# Reading a nanobody's interface with a hemoglobin-like protein

We begin with a nanobody that sits against a hemoglobin-like protein from Pseudomonadota, touching it with all three CDR loops and part of its framework.

The target: MTDADTETPNPERTPYAIVGGEAVVRKLVDTFYDQMDEDPDFFGIRKLHPPSLATSREKLYMFLTGWLGGPPLYTAEFGHPRLRARHLPFAIGEAERDQWMTCMTQAMEVVGIPPEMRTQLEASFANTADWMRNKDG

The starting design: EVQLVESGGGLVQAGESLRLSCAASGSTGPINFMGWYRQPPGKQREGVAAILANDLLDYAESVKGRFAISKANAKNTVYLQMNSLRPEDTAVYYCKVAPGFRTYWGQGTQVTVSS

Predicted starting complex, target first:
Amino acid sequence: MTDADTETPNPERTPYAIVGGEAVVRKLVDTFYDQMDEDPDFFGIRKLHPPSLATSREKLYMFLTGWLGGPPLYTAEFGHPRLRARHLPFAIGEAERDQWMTCMTQAMEVVGIPPEMRTQLEASFANTADWMRNKDG
Amino acid sequence: EVQLVESGGGLVQAGESLRLSCAASGSTGPINFMGWYRQPPGKQREGVAAILANDLLDYAESVKGRFAISKANAKNTVYLQMNSLRPEDTAVYYCKVAPGFRTYWGQGTQVTVSS
Repeated sequence: MTDADTETPNPERTPYAIVGGEAVVRKLVDTFYDQMDEDPDFFGIRKLHPPSLATSREKLYMFLTGWLGGPPLYTAEFGHPRLRARHLPFAIGEAERDQWMTCMTQAMEVVGIPPEMRTQLEASFANTADWMRNKDG
Repeated sequence: EVQLVESGGGLVQAGESLRLSCAASGSTGPINFMGWYRQPPGKQREGVAAILANDLLDYAESVKGRFAISKANAKNTVYLQMNSLRPEDTAVYYCKVAPGFRTYWGQGTQVTVSS
């Protein structure tokens, strides 16, 4: 009996609960995309998105909620996220990975994610973002 | 310091299977990424399969349904089961393990699939 019982995160100890749940994850996603839309330093990743970010905001909110240990909103609605496959149509190299990480790190600081949690999340986000690279450079 | 050792490569015929292993030695701490990449002859390295945070499994479309990634935490080992191999799967295969921000790569193991 070590499967789901011992591997299932305690809801109060998940990153989702620690950062502040739905309200904070929503604010994080909105801050992230507001920065991407407004700051020319993030043009490299902004240009990979449609003119409206509305769908992107909702999908990222749903994905991050489950990814942080909250309700599995994305998979319940859309099934497996297929991260690498869904990103293949876009040229994603080191520059795009780094812009995404900088944008997310700034958003986490703005919304007040605690420093130790930010360090943990940055490591996890960085590896996931690197997995989606499909070109060198 | 962490060292990764890949094994299990070789020469096989199309349609056959291979199982790659990547054993991590040394103290890793929590690992938030384990994955396999490959470099086909004359091409750039590409991702094949990964175990991401929260044990999310993700695959390149070209191998989905044929390859399966898994891990054995007690042995600090990640595996790639490769079924229904095709000549297009010929490549040097590399494992990648990332405890925190540190990234470790194996030395690579050759997989050659003849028609």

Residues are numbered sequentially along each chain, not by an antibody scheme. Every structure and outcome here is computed, with nothing measured at the bench.

Look first at the target's helical Trp131, surrounded by the binder's Phe33, Tyr37, Ala50, Leu52 and Asp58. CDR2 also reaches the target's Trp67 and the loop around Pro81, while the binder's Lys96 forms a salt bridge with the target's Asp130. Each trial makes one or more swaps in the best design so far, which we call the template.

## Trial 1: L52Y

The binder's Leu52, in CDR2, lies against the target's Trp131. With tyrosine there, predicted affinity falls sharply, and no reliable pose emerges. A bigger, rigid ring with a polar tip probably fits poorly where leucine sits.

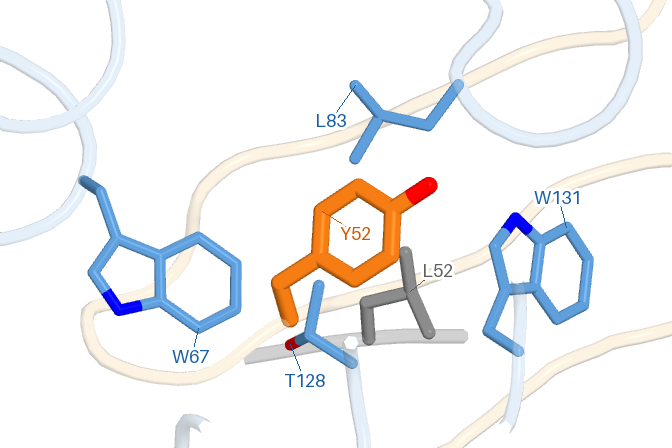
L52Y near the target's Trp67, Thr128 and Trp131, with the old side chain gray, the new one orange and target residues blue. In every panel, a dashed line is a polar contact in that particular model; the description keeps to bonds found in a majority of the models.

## Trial 2: L52Y+L56Y+L57A

Here the tyrosine comes with two more CDR2 swaps. Leu56 rests on the target's His80 and Pro81, and Leu57 hydrogen-bonds to His80 through its backbone. Predicted affinity drops steeply, leaving the placement uncertain. L52Y alone does that much, so we learn little about its companions.

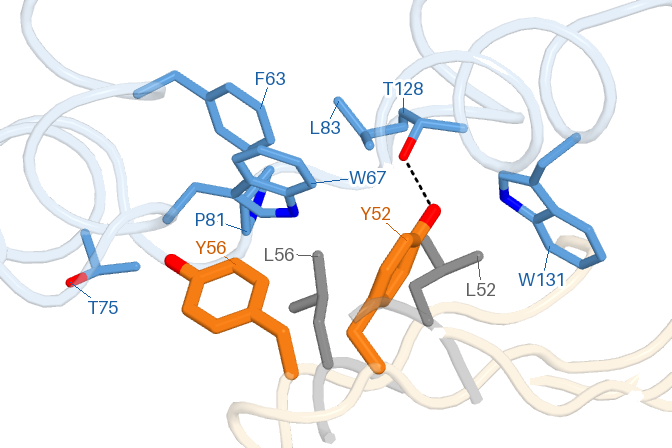
L56Y and L52Y, with the target's Phe63, Trp67, Pro81 and Trp131.

## Trial 3: D58R

Asp58, in CDR2, hydrogen-bonds to the target's Trp131 and to the backbone of Leu83 and Arg84. Arginine brings a large fall in predicted affinity, with no dependable pose. We have likely lost a compact hydrogen-bond acceptor and put positive charge beside the target's arginines.

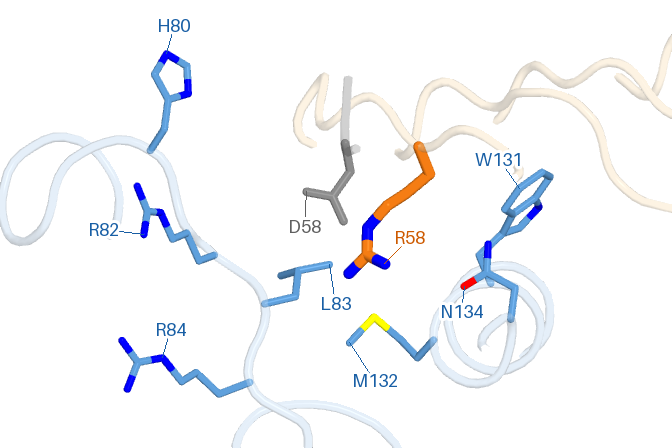
D58R among the target's Arg82, Leu83, Arg84 and Trp131.

## Trial 4: L52F+L56I+L57Y

We return to the three CDR2 leucines, which meet the target's Trp131, Pro81 and His80. Predicted affinity falls, and the pose is unresolved. Phenylalanine has no hydroxyl, so ring bulk at 52 may be the trouble, though the other swaps could contribute.

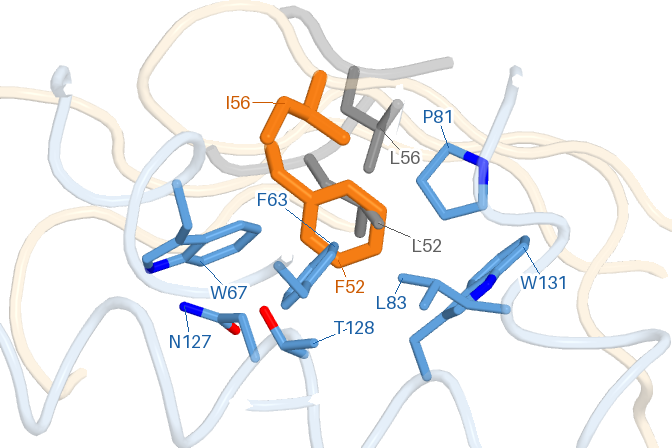
L52F and L56I near the target's Phe63, Pro81 and Trp131.

## Trial 5: L52W+A53V+G100D

Besides Leu52 on the target's Trp131, this changes Ala53, which touches Trp67, and CDR3's Gly100, whose backbone bonds to Asn127. Down goes predicted affinity, without a trustworthy pose. Crowding is plausible, since all three side chains grow, but we cannot single one out.

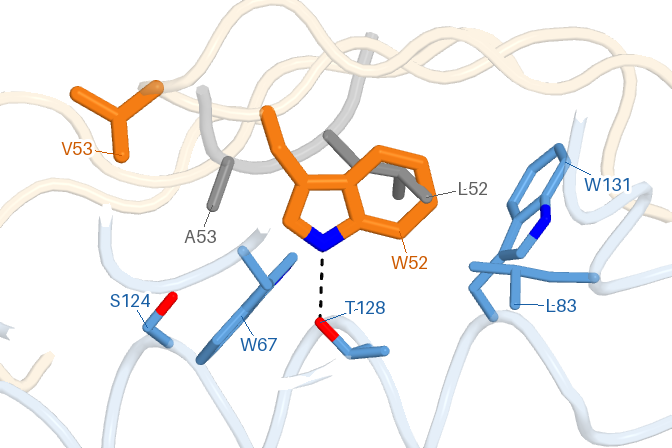
L52W and A53V beside the target's Trp67, Thr128 and Trp131.

## Trial 6: L56M

Now Leu56 changes alone, at its contact with the target's His80 and Pro81. Predicted affinity holds about level. Methionine keeps Pro81 and trades His80 for Phe63, so a similarly sized greasy chain seems to serve. The template retains leucine.

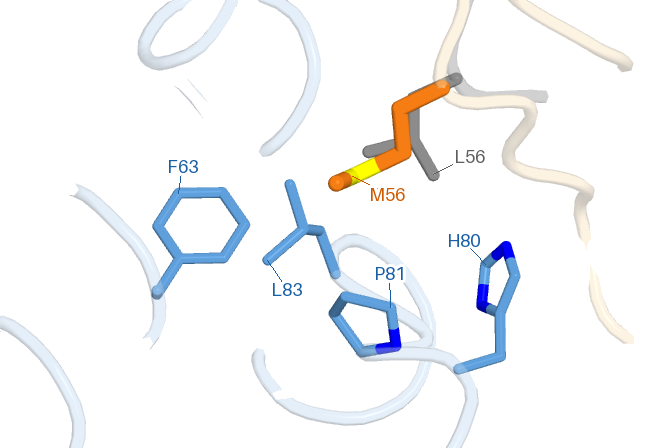
L56M with the target's Phe63, His80 and Pro81.

## Trial 7: F101Y

In CDR3, Phe101 leans on the target's Glu122 and Ala123. Adding a hydroxyl leaves predicted affinity essentially unchanged, and the template stands. Tyrosine touches only Ala123, suggesting that the Glu122 contact matters little.

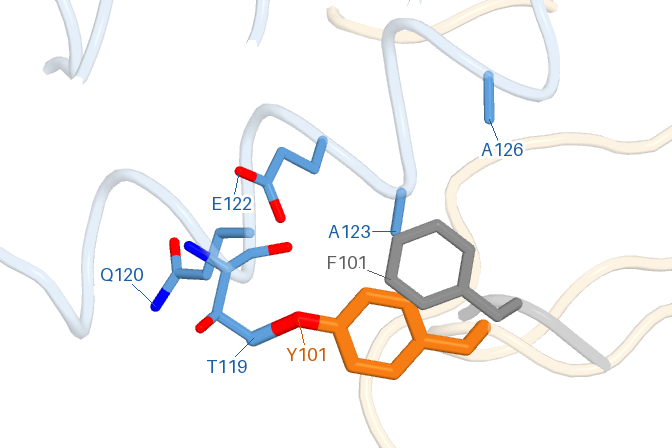
F101Y beside the target's Glu122 and Ala123.

## Trial 8: F33H

CDR1's Phe33 presses against the target's Asn127 and Trp131. Put histidine there, and predicted affinity plunges, with no convincing pose. Histidine is still a ring but a much more polar one, so this spot probably prefers a nonpolar surface.

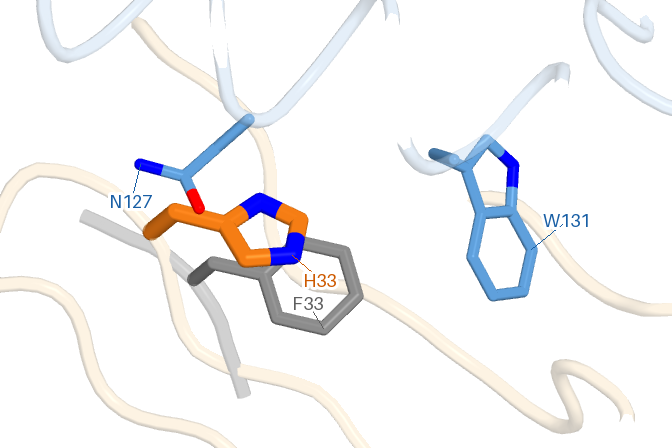
F33H next to the target's Asn127 and Trp131.

## Trial 9: N32R+A50M+L57Q

Asn32, in CDR1, grazes the target's Ala123, Ser124 and Asn127. In CDR2, Ala50 touches Trp131 and Leu57 makes its backbone bond to His80. The fall in predicted affinity is large, and the docking is unclear. Methionine might crowd the tryptophan, or arginine the helix.

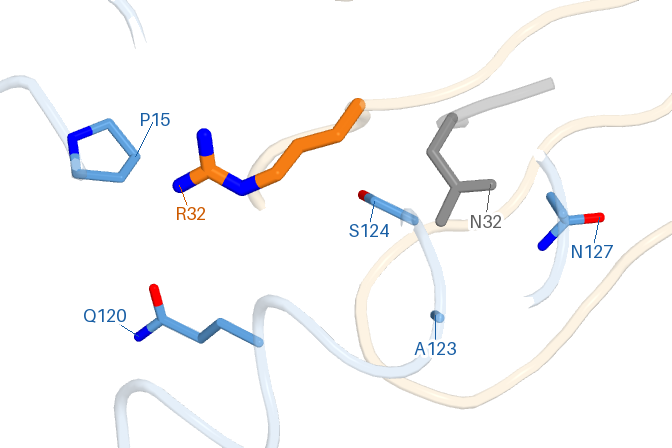
N32R near the target's Ala123, Ser124 and Asn127.

## Trial 10: L56S

Serine now replaces the binder's Leu56 against the target's His80 and Pro81. Predicted affinity falls a long way, and no firm pose remains. Set this beside methionine: the position apparently needs nonpolar bulk, which a short, polar serine cannot supply.

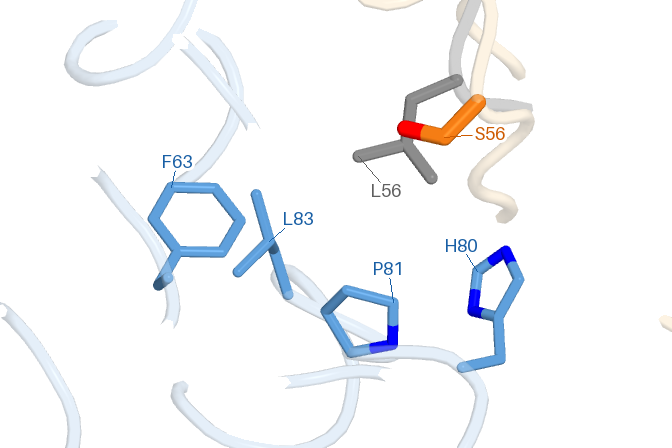
L56S with the target's Phe63, His80 and Pro81.

## Trial 11: Y59F

CDR2's Tyr59 only brushes the target's Trp131. Without its hydroxyl, predicted affinity stays about the same. Phenylalanine makes the same faint contact, so the hydroxyl looks dispensable. Tyrosine remains in the template.

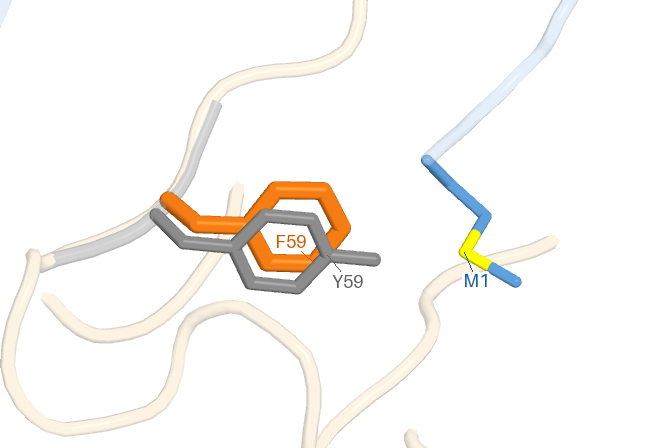
Y59F, with the target's Met1.

## Trial 12: N32G+A53G+D58I

Glycines replace Asn32, at the fringe of the target's Asn127, and Ala53, on Trp67. Isoleucine replaces Asp58, with its bonds to Trp131 and the Leu83 loop. Predicted affinity sinks heavily, and the pose is in doubt. Isoleucine's side chain cannot hydrogen-bond, a likely cost, though the glycines may also loosen the loops.

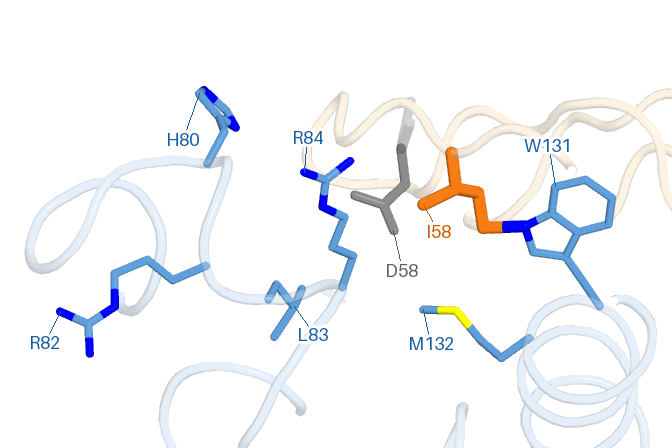
D58I among the target's Arg82, Leu83, Arg84 and Trp131.

## Trial 13: P99V

Pro99, in CDR3, has no lasting contact with the target. With valine, predicted affinity rises, and this becomes the template. Valine makes no lasting contact either, so its contacts do not explain the gain. Perhaps removing proline's ring lets the loop settle differently.

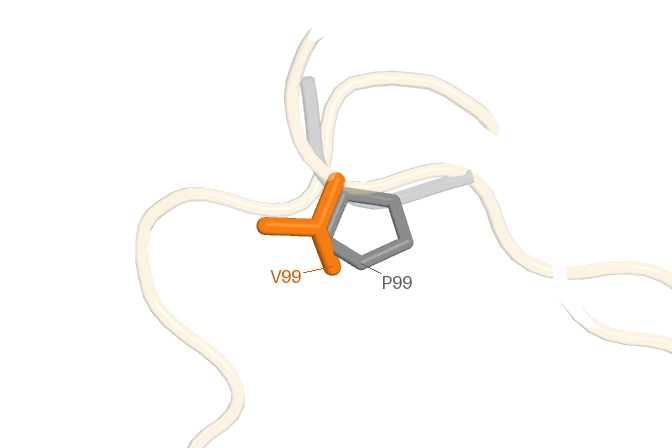
P99V, with no target residue close enough to draw.

## Trial 14: N32L+L56G+D58G

In this template, the binder's Asn32 hydrogen-bonds to the target's Asn127. Leu56 touches Phe63, His80 and Pro81, and Asp58 keeps its hydrogen bonds. These swaps send predicted affinity far down, with no credible pose. Stripping the side chains at 56 and 58 is the likely cause, given the earlier single swaps there.

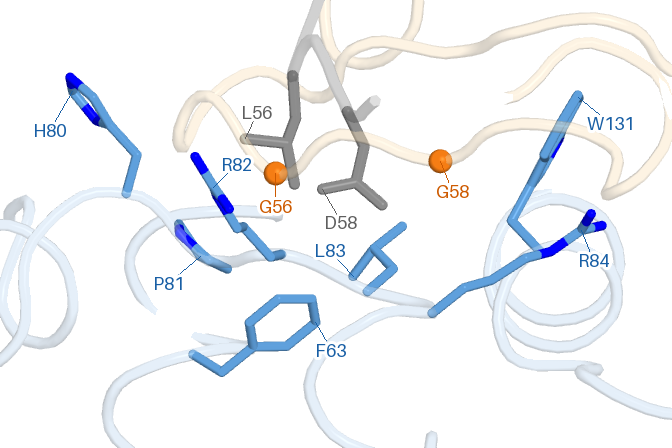
D58G and L56G near the target's Phe63, Pro81, Leu83 and Trp131.

## Trial 15: I31L+F101L+T103S

CDR1's Ile31 has no persistent contact. In CDR3, Phe101 meets the target's Glu122 and Ala123, and Thr103 skims Asn127. The result is a rise in predicted affinity, and all three swaps enter the template.

Leu31 still has no stable partner, Leu101 keeps only Ala123, and Ser103 still skims Asn127. Elsewhere, the binder's Leu52 gains the target's Thr128, while Asn32 loses its hydrogen bond. A small repacking may be responsible, but no one swap can take the credit.

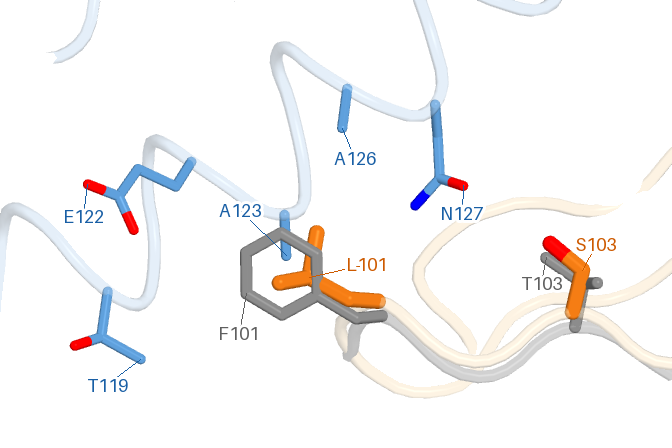
F101L and T103S near the target's Glu122, Ala123 and Asn127.

## Trial 16: F33I+A53P+N54G

Phe33 lies on the target's Asn127 and Trp131. In CDR2, Ala53 touches Trp67, and Asn54 hydrogen-bonds to the backbone of Gly66 and Trp67. Predicted affinity rises sharply, and we carry all three forward.

The pose shifts. Ile33, still nonpolar, now meets the target's Asn127 and Thr128. Pro53 rests on Trp67, and Gly54 gives up the hydrogen bonds. The binder's Pro30 and Leu31 reach the target's Pro15, with Leu31 also meeting Gln120. Meanwhile Leu56 leaves His80, and Asp58 loses its bonds to the target's backbone. Proline and glycine may reshape the CDR2 turn while isoleucine lets CDR1 approach, but the swaps are not tested separately.

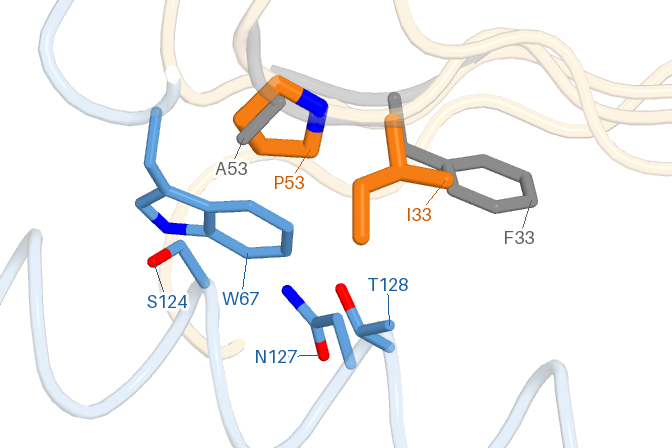
F33I and A53P, with the old binder laid onto the new pose, near the target's Trp67, Asn127 and Thr128.

## What this target wants

The best design carries I31L+F33I+A53P+N54G+P99V+F101L+T103S. Its predicted affinity is far above the start's, and its interface is modelled with confidence.

Its sequence: EVQLVESGGGLVQAGESLRLSCAASGSTGPLNIMGWYRQPPGKQREGVAAILPGDLLDYAESVKGRFAISKANAKNTVYLQMNSLRPEDTAVYYCKVAVGLRSYWGQGTQVTVSS

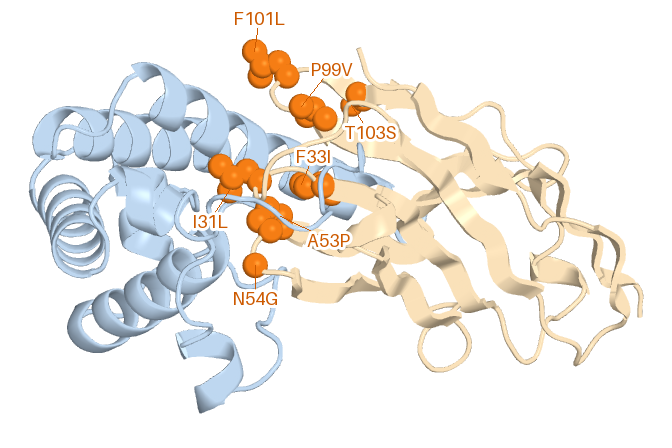
The whole final complex, with the target pale blue, the binder pale orange and side chains that differ from the start as orange spheres.

The predictions favor a close fit around the target's Trp131, made by the binder's Tyr37, Ala50, Leu52 and Asp58. Keep leucine at 52, where every design with an aromatic ring fares worse. Keep aspartate at 58, which ends up hydrogen-bonded to Trp131 and salt-bridged to the target's Lys135. Position 56 wants a medium hydrophobic chain, leucine or methionine, against the target's Pro81.

Around that core, the favored design puts nonpolar Ile33 on the target's Asn127 and Thr128, Pro53 on Trp67, and Pro30 and Leu31 on Pro15. The binder's Lys96 pairs with Asp130, and the backbones of Gly47, Tyr59 and Gly100 bond to the target's Asn134, Lys135 and Asn127, respectively. Positions 59 and 101 tolerate modest side-chain changes.

Above all, the predictions argue against a ring at 52, histidine at 33, a tiny side chain at 56, and losing the carboxylate at 58.